# Designing an antibody Fv against a DUF1579 domain-containing protein

Target, a DUF1579 domain-containing protein from Alphaproteobacteria: MFEGEATCWNILGGVGSVEELRIPSRNFSGMGLRLLDMTTFVWSDFWVNAKSGVLTTPGQTGSFENGVGIFGADDMDGDKPIKVRGIWDQITPTSCRWSQAVSRDGGRTWDENWIMQWTRVS

Starting Fv, with VH and VL each numbered sequentially: VH: QVQLVESGGGSVQPGRSLRLSCEASGFTFIDYVMHWVRQPPGKGLEWVSSIYGGGRYAAYADSVKGRFTISRDNARNSLYLQMNSLRLEDTAFYYCAKDSQRNYFFPSGVDYWGQGTLVTVSS VL: QSVLTQPPSASGTPGQRVTISCSGSSSNIGSNDVYWYQQLPGTAPKLLIYRNKYRQSGVPDRFSGSRSGTSASLAISGLRSEDEADYYCAATDDRDDDTLVFGTGTKVTVL

Here is the predicted structure of the unmutated complex.
């Protein structure tokens, strides 16, 4: 477990959002970029690690229903197909939770590999 | 299928230089941290260096820092190790290795290895 | 540079269970997933177990892994002569800019 900070802001008149995640204890920073497709109303979520400088494409796609945001993509782990999933939940005005998970059996079971508990500072 | 093929090993005298190459295929090369790992004959595995996908950030073991330079050419799917000021203790098999994690956060561990190329430093 | 500690050797007869320990610290095994590699004589290492407990494609189910605290373990059940090899654990280390750390290696001998 380690602590980080993020700075978030809207761009493009609200059809985009950006976050910068900073984890000094791990010598890490990265940027999340979410863009709304105005024809489908589906979000695409992209990521870049500062050390790599390479934006992940294609992004994970997702939407929010009943206070829960579910994002997903197909990916590979070596030569094995996997599914990746991100979930925003437990959302309050001052807190939320992000969990990432991988499925190696076509979405039947999921192994969470990253959990972030967010609390608003100001 | 993932393949990593090393080349450039050989015998050299102390103080000389060698450049190792690794040709990668079967995965989106730029998305992964790549590693060099060495193994002196009859001994264990030792991490040497890593480079992130964009080629802009690299890390080195203290034993090689200042003498070795890792680099990558993403247009050619190639990884390199420039080894200068070679010493007797640099004698080893050198393995090209792919990290299992895409460049989202942190490297995690090697999932695929090359066959290795032998570097012998002797007078 | 950190190293993970393994016993230098382990042995068994065919059909026995052999367990290999791997001891680290809070900055490596305590915080990060463990990978296990098999190296047959004269060959490159091959991934056996990734992320503590998952078997790589083509690895028999008689190989299993676990992690607890700052230690990890590889178990080989139903030992066979083809299992005679060197075995290495590995993890990233948070202190060294998330660089790889390998175990000292364990030679498994089938008697």
């Amino acid at each position: 477990m380690f602590e980080g900070e993020a700075t978030c802001w809207n761009i493009l008149g609200g059809v985009g959002s950006v976050e910068e995640l900073r984890i000094p204890s791990r010598n890490f920073s990265g940027m999340g970029l979410r863009l709304l497709d105005m024809t489908t109303f589906v979000w695409s979520d992209f990521w870049v690690n500062a050390k790599s400088g390479v934006l992940t494409t294609p992004g994970q796609t997702g939407s929010f229903e009943n206070g829960v945001g579910i994002f997903g993509a197909d990916d590979m782990d070596g030569d094995k197909p996997i599914k990746v999933r991100g979930i925003w939940d437990q959302i309050t005005p001052t807190s939320c939770r992000w969990s990432q998970a991988v499925s190696r059996d076509g979405g039947r079971t999921w192994d969470e590999n990253w959990i972030m508990q967010w609390t608003r500072v100001s | 299928q993932v393949q990593l093929v090393e080349s450039g090993g050989g015998s050299v005298q102390p103080g000389r230089s060698l450049r190792l190459s690794c040709e990668a295929s079967g995965f989106t090369f730029i998305d992964y941290v790549m590693h060099w790992v060495r193994q002196p004959p009859g001994k264990g595995l030792e991490w040497v260096s890593s480079i992130y996908g964009g080629g802009r950030y690299a890390a080195y073991a203290d034993s090689v820092k200042g003498r070795f330079t890792i680099s990558r050419d993403n247009a050619r799917n190639s990884l390199y190790l420039q080894m200068n000021s070679l010493r007797l203790e640099d004698t080893a098999f050198y393995y090209c290795a792919k990290d299992s994690q895409r460049n989202y956060f942190f490297p995690s561990g090697v999932d695929y290895w090359g066959q290795g190329t032998l570097v012998t430093v002797s007078s | 540079q950190s190293v993970l500690t393994q016993p230098p050797s382990a042995s068994g007869t065919p059909g026995q269970r052999v367990t290999i320990s791997c001891s680290g610290s809070s900055s490596n095994i305590g915080s990060n997933d463990v990978y296990w590699y098999q190296q047959l004589p004269g060959t490159a290492p091959k991934l056996l177990i990734y992320r503590n407990k998952y078997r790589q494609s083509g690895v028999p189910d008689r190989f299993s892994g676990s992690r607890s605290g700052t230690s990890a373990s590889l178990a080989i059940s139903g030992l066979r002569s083809e299992d005679e090899a060197d075995y290495y654990c590995a993890a990233t280390d948070d202190r060294d800019d998330d660089t790889l750390v390998f175990g000292t290696g364990t030679k498994v001998t089938v008697l």

All structures and binding effects here are computed predictions, and experiments might show something different.

## VH Tyr52 to Arg, Phe106 to Ile, Tyr112 to Leu; VL Arg51 to Ala

What happens when three VH aromatics and a CDR-L2 arginine are replaced together?

Prediction: A large loss in computed binding. In the parent, VH Tyr52 lies against target Lys51 and Ser52, and VH Phe106 against target Arg26, Phe28 and Trp114. This candidate cannot be placed reliably on the target, so contacts cannot explain the loss.

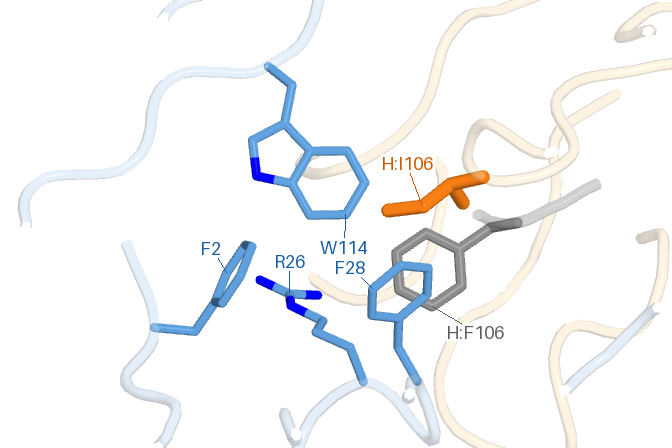
VH Phe106 to Ile near target Arg26, Phe28 and Trp114, with the old side chain gray, the new orange and the target blue. Each close-up shows one of several predicted models, with close polar atoms joined by dashes; the description keeps to bonds found in a majority of the models.

## VH Gly53 to Gln, Tyr104 to Asn, Asp111 to Glu; VL Asp97 to Gly

How do these substitutions across CDR-H2, CDR-H3 and CDR-L3 fare?

Prediction: The modelled interface deteriorates. VH Asn104 loses the tyrosine's hold on target Trp47 and Thr56, and VL Gly97 cannot form the salt bridge to target Lys51. New packing by VH Gln53 and Glu111 apparently does not compensate.

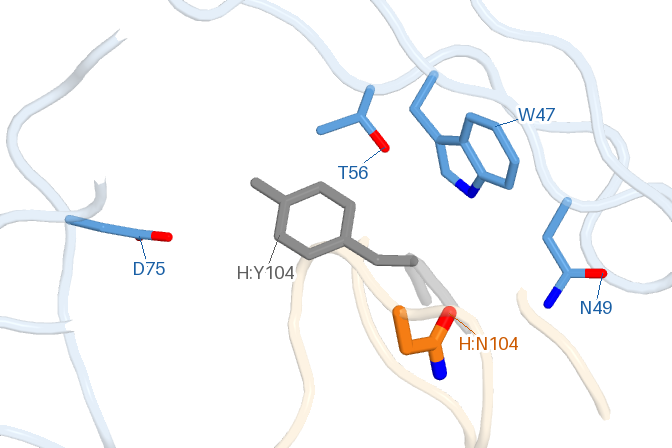
VH Tyr104 to Asn, with target Trp47, Asn49 and Thr56.

## VH Gly53 to Asp

What does an acidic side chain do at this CDR-H2 glycine?

Prediction: Computed binding goes down. The aspartate hydrogen-bonds to target Ser52, but VH Tyr52 and Asn103 lose their packing against that serine. Glycine may leave these neighbours the room they need.

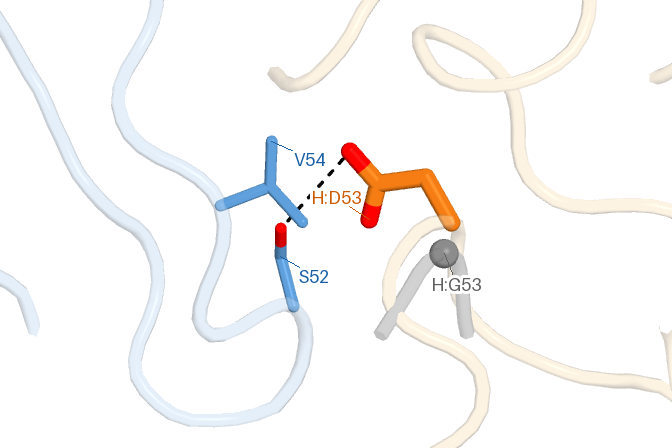
VH Gly53 to Asp beside target Ser52 and Val54.

## VH Asn103 to Asp, Phe106 to Ile, Asp111 to Ser; VL Asp98 to Gly

What follows from altering both CDR3 loops?

Prediction: The result is a predicted loss. VH Asp103 hydrogen-bonds to target Asn49 and Ser52, but VH Ile106 keeps none of the ring's packing, and VL Gly98 gives up a salt bridge to target Arg26. Their separate effects are unknown.

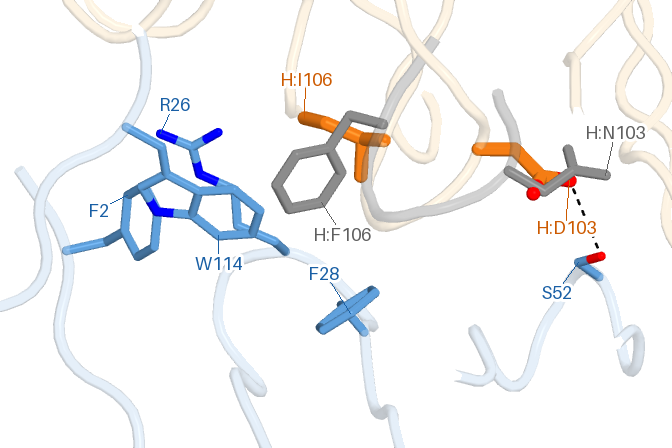
VH Asn103 to Asp and Phe106 to Ile, with target Arg26, Phe28, Ser52 and Trp114.

## VH Ser100 to Asn

Does a longer polar side chain matter here in CDR-H3?

Prediction: Computed binding goes up, and this candidate becomes the parent. Serine only grazes target Asp77, whereas asparagine hydrogen-bonds to it and to the backbone of Gly78, probably thanks to the amide's reach. VL Tyr50 and Arg51 also settle against target Asp77, although the tyrosine loses its hydrogen bond to target Arg104.

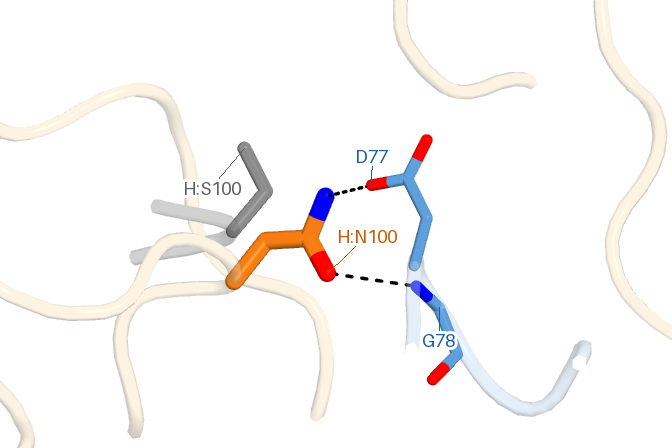
VH Ser100 to Asn beside target Asp77 and Gly78.

## VH Tyr52 to Trp, Phe106 to Leu; VL Arg51 to Asn, Asp97 to Thr

What if one ring grows, another goes and two charges are neutralized?

Prediction: The modelled interface deteriorates sharply. VH Trp52 keeps the tyrosine's partners, but VH Leu106 loses target Phe28 and Trp114. The replaced VL residues also surrender salt bridges to target Asp77 and Lys51, so both packing and charge may contribute.

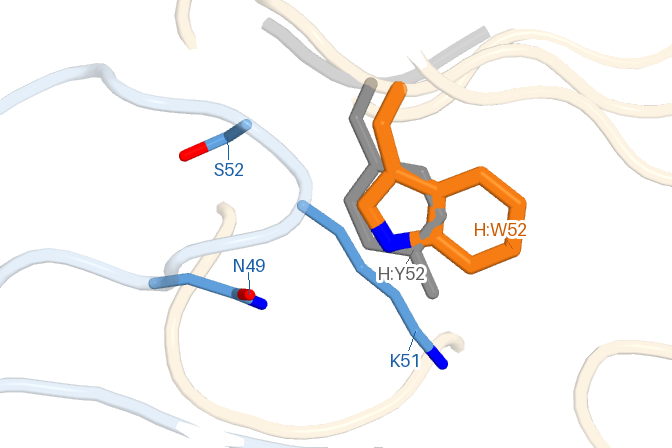
VH Tyr52 to Trp, with target Lys51 and Ser52.

## VH Arg102 to Ser

How does a small, neutral residue fare at this CDR-H3 position?

Prediction: It brings a predicted loss. The salt bridge to target Asp75 disappears and serine finds no lasting partner. With other contacts unchanged, the missing charge pair is the likely cause.

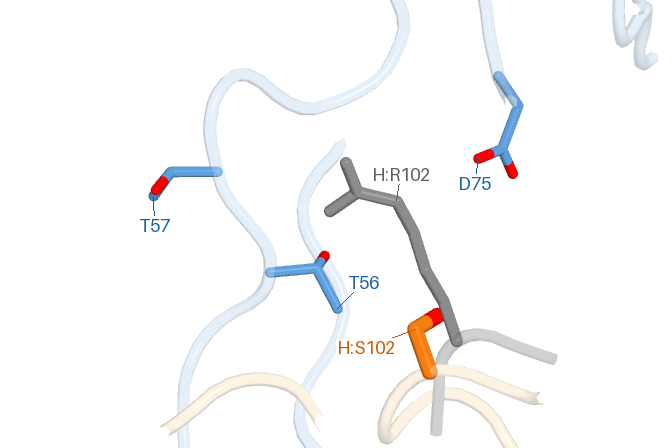
VH Arg102 to Ser near target Thr57 and Asp75.

## VH Tyr52 to Phe, Arg56 to Leu, Asp111 to Thr; VL Gln56 to Arg

What comes of a less polar CDR-H2, combined with charge changes in CDR-H3 and CDR-L2?

Prediction: The modelled interface improves, and all four substitutions join the parent. VH Phe52 still rests against target Lys51 and Ser52, suggesting that the hydroxyl is dispensable, and VL Tyr50 gains contact with target Gly78. Yet VH Leu56 and VL Arg56 engage the target less than their predecessors, and VH Thr111 remains peripheral. The contacts do not clearly explain the gain.

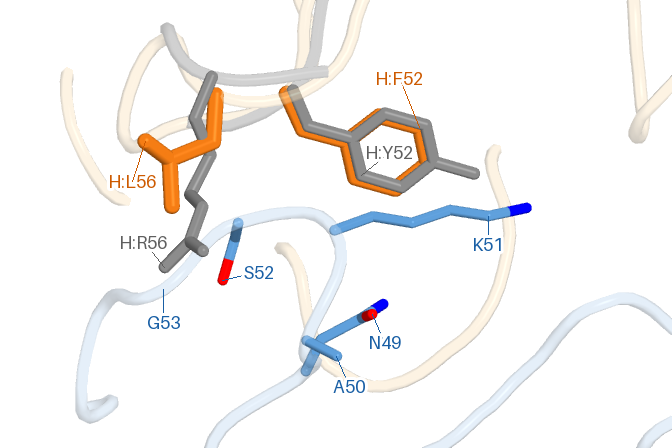
VH Tyr52 to Phe and Arg56 to Leu, along target Asn49 through Gly53.

## VH Ile30 to Arg, Tyr32 to Asn, Leu56 to Ile; VL Arg55 to Ser

How does a more polar CDR-H1 fare alongside substitutions in both CDR2 loops?

Prediction: Computed binding goes down. VH Arg30 only brushes target Val54, where isoleucine makes a hydrophobic contact. That may be the cost, since the other VH positions make little contact and VL Ser55 preserves the backbone hydrogen bond to target Lys80, but no substitution is isolated.

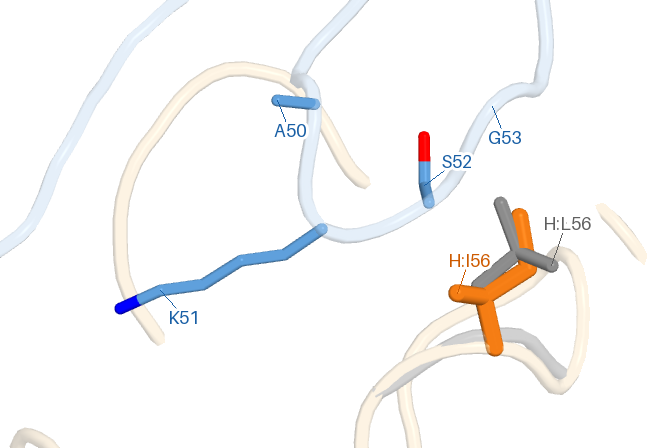
VH Leu56 to Ile near target Lys51 and Ser52.

## VH Tyr57 to Trp

Does a larger ring in CDR-H2 make a difference?

Prediction: Computed binding stays about level, and the parent keeps tyrosine. Either ring leans on target Lys51, and tryptophan finds no additional partner.

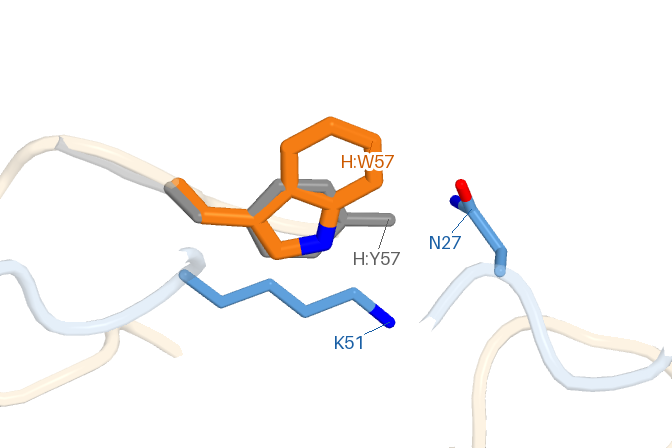
VH Tyr57 to Trp, with target Asn27 and Lys51.

## VH Arg102 to Tyr

What if an aromatic replaces this CDR-H3 arginine?

Prediction: A large predicted loss follows. Tyrosine reaches target Asp77, Ile82, Val102 and Asn113, but the salt bridge to target Asp75 and the hydrogen bond to the Thr57 backbone vanish. VH Tyr104 also lets go of target Trp47, and VH Asn103 of target Ser52. The new contacts seem to come at the expense of the loop's fit.

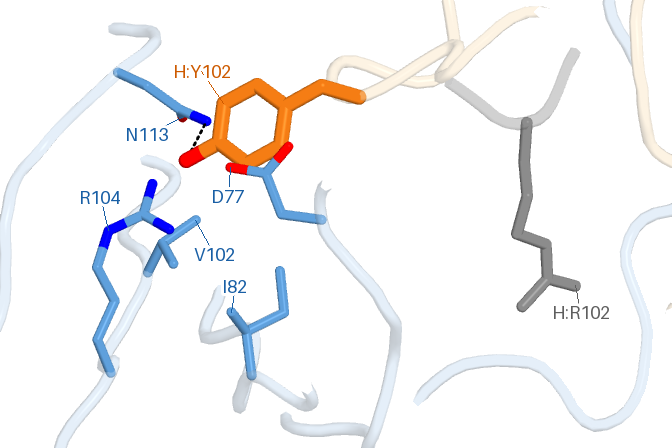
VH Arg102 to Tyr near target Asp77, Ile82, Val102 and Asn113, with the old binder laid onto the new pose.

## VH Phe105 to Asn, Tyr112 to Phe; VL Tyr54 to Trp, Arg56 to Gly

How does the interface respond to these CDR-H3 and CDR-L2 substitutions?

Prediction: Computed binding goes down steeply. VH Phe105 nestles among target Phe28, Trp47 and Trp114. Asparagine hydrogen-bonds to Trp47 but loses the packing against both tryptophans, plausibly a poor trade in an aromatic patch. VL Asp97 also loses its salt bridge, and the other substitutions may contribute.

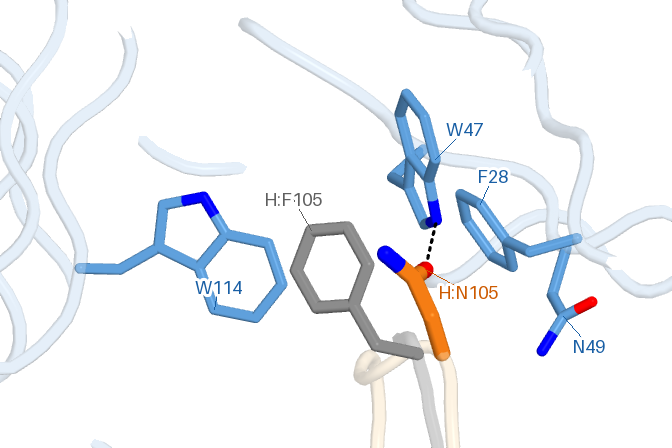
VH Phe105 to Asn among target Phe28, Trp47, Asn49 and Trp114.

## VL Tyr50 to Ala

What does trimming a framework residue do?

Prediction: The modelled interface deteriorates. Tyrosine covers target Asp77 and Gly78 and hydrogen-bonds to the Asp77 backbone, while alanine appears too short to reach. VH Thr111 gains contact with target Gly78, seemingly too little to compensate.

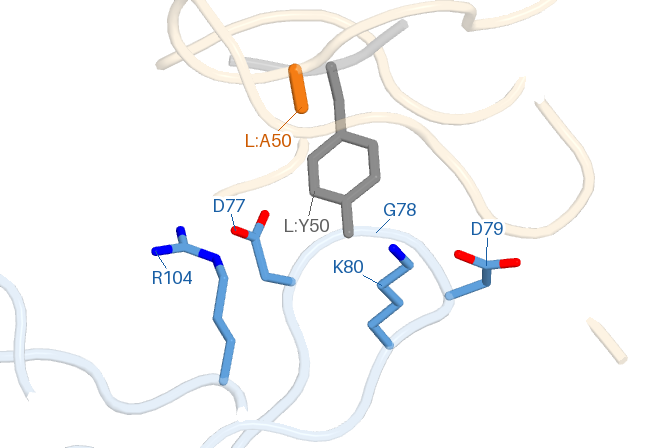
VL Tyr50 to Ala, with target Asp77, Gly78 and Arg104.

## VL Arg56 to Thr

Does the charge at this CDR-L2 position matter?

Prediction: Computed binding is essentially unchanged, so arginine stays. Threonine sits against target Asp79, which arginine only skims, while VL Asp97 loses its salt bridge to target Lys51. These changes may cancel, or both may be minor.

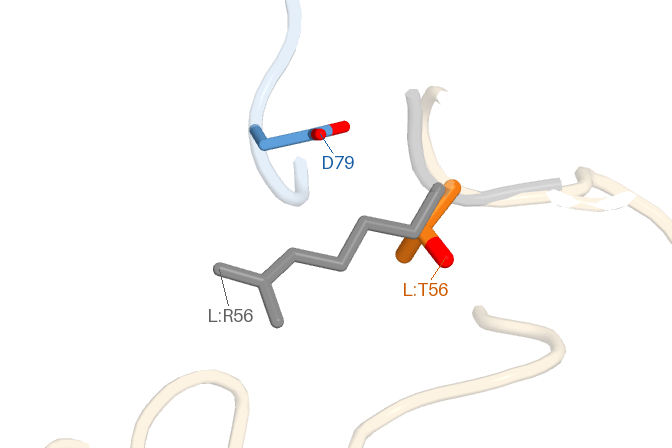
VL Arg56 to Thr beside target Asp79.

## VH Gly54 to Phe, Phe105 to Ser, Phe106 to Gln; VL Asp97 to Asn

What if CDR-H2 receives a ring, CDR-H3 sheds two and CDR-L3 drops a charge?

Prediction: The combination gives a predicted loss. VH Phe54 adds packing against target Gly53 and Val54, but VH Ser105 loses the packing against target Trp47 and Trp114, and VH Gln106 has no stable partner. VL Asn97 forfeits the salt bridge. A ring elsewhere apparently cannot offset these losses.

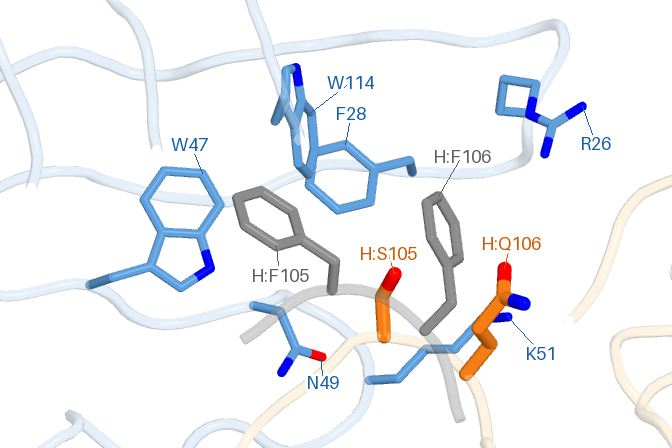
VH Phe105 to Ser and Phe106 to Gln, with target Arg26, Phe28, Trp47 and Trp114.

## VH Tyr32 to Arg

What does a positive charge in CDR-H1 do near target Asp75?

Prediction: Computed binding goes down. The new arginine hardly engages Asp75, while VH Arg102 loses its salt bridge there and VH Phe105 loses target Trp114. Repulsion between the arginines might unsettle CDR-H3.

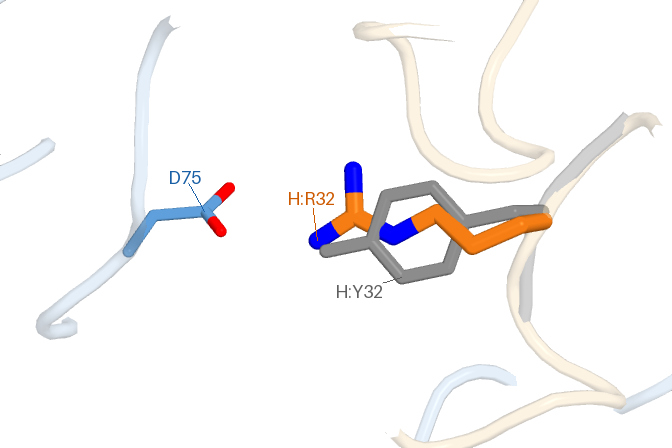
VH Tyr32 to Arg near target Asp75.

## What this target wants from a binder

The best design by predicted binding carries VH Tyr52 to Phe, Arg56 to Leu, Ser100 to Asn and Asp111 to Thr, plus VL Gln56 to Arg: VH: QVQLVESGGGSVQPGRSLRLSCEASGFTFIDYVMHWVRQPPGKGLEWVSSIFGGGLYAAYADSVKGRFTISRDNARNSLYLQMNSLRLEDTAFYYCAKDNQRNYFFPSGVTYWGQGTLVTVSS VL: QSVLTQPPSASGTPGQRVTISCSGSSSNIGSNDVYWYQQLPGTAPKLLIYRNKYRRSGVPDRFSGSRSGTSASLAISGLRSEDEADYYCAATDDRDDDTLVFGTGTKVTVL

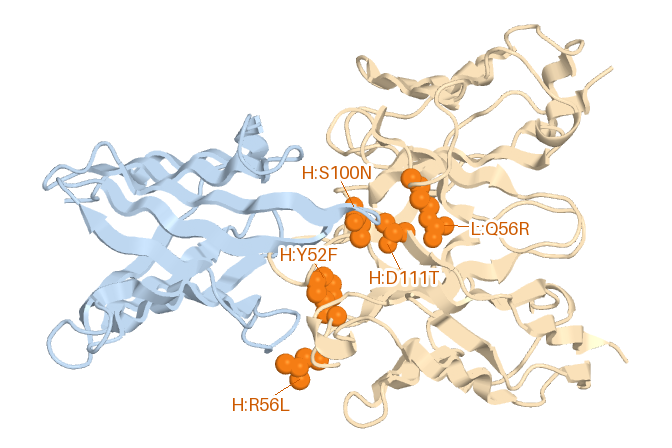
The final complex, with the target pale blue, the binder pale orange and side chains that differ from the start as orange spheres.

The predictions favor aromatics at VH 104, 105 and 106, facing the target patch formed by Phe28, Trp47 and Trp114. Every candidate that removes one of these rings fares worse, though always with other substitutions present.

Single substitutions give firmer evidence around the target's acidic stretch. They favor arginine at VH 102 to pair with target Asp75, and both asparagine at VH 100 and tyrosine at VL 50 to hold target Asp77 and Gly78.

Elsewhere, the modelled interface accepts phenylalanine or tyrosine at VH 52, tyrosine or tryptophan at VH 57, and arginine or threonine at VL 56. It may prefer a hydrophobic residue at VH 30. The predictions argue against replacing VH Gly53, placing arginine at VH 32, or adding contacts that disturb the existing fit of CDR-H3.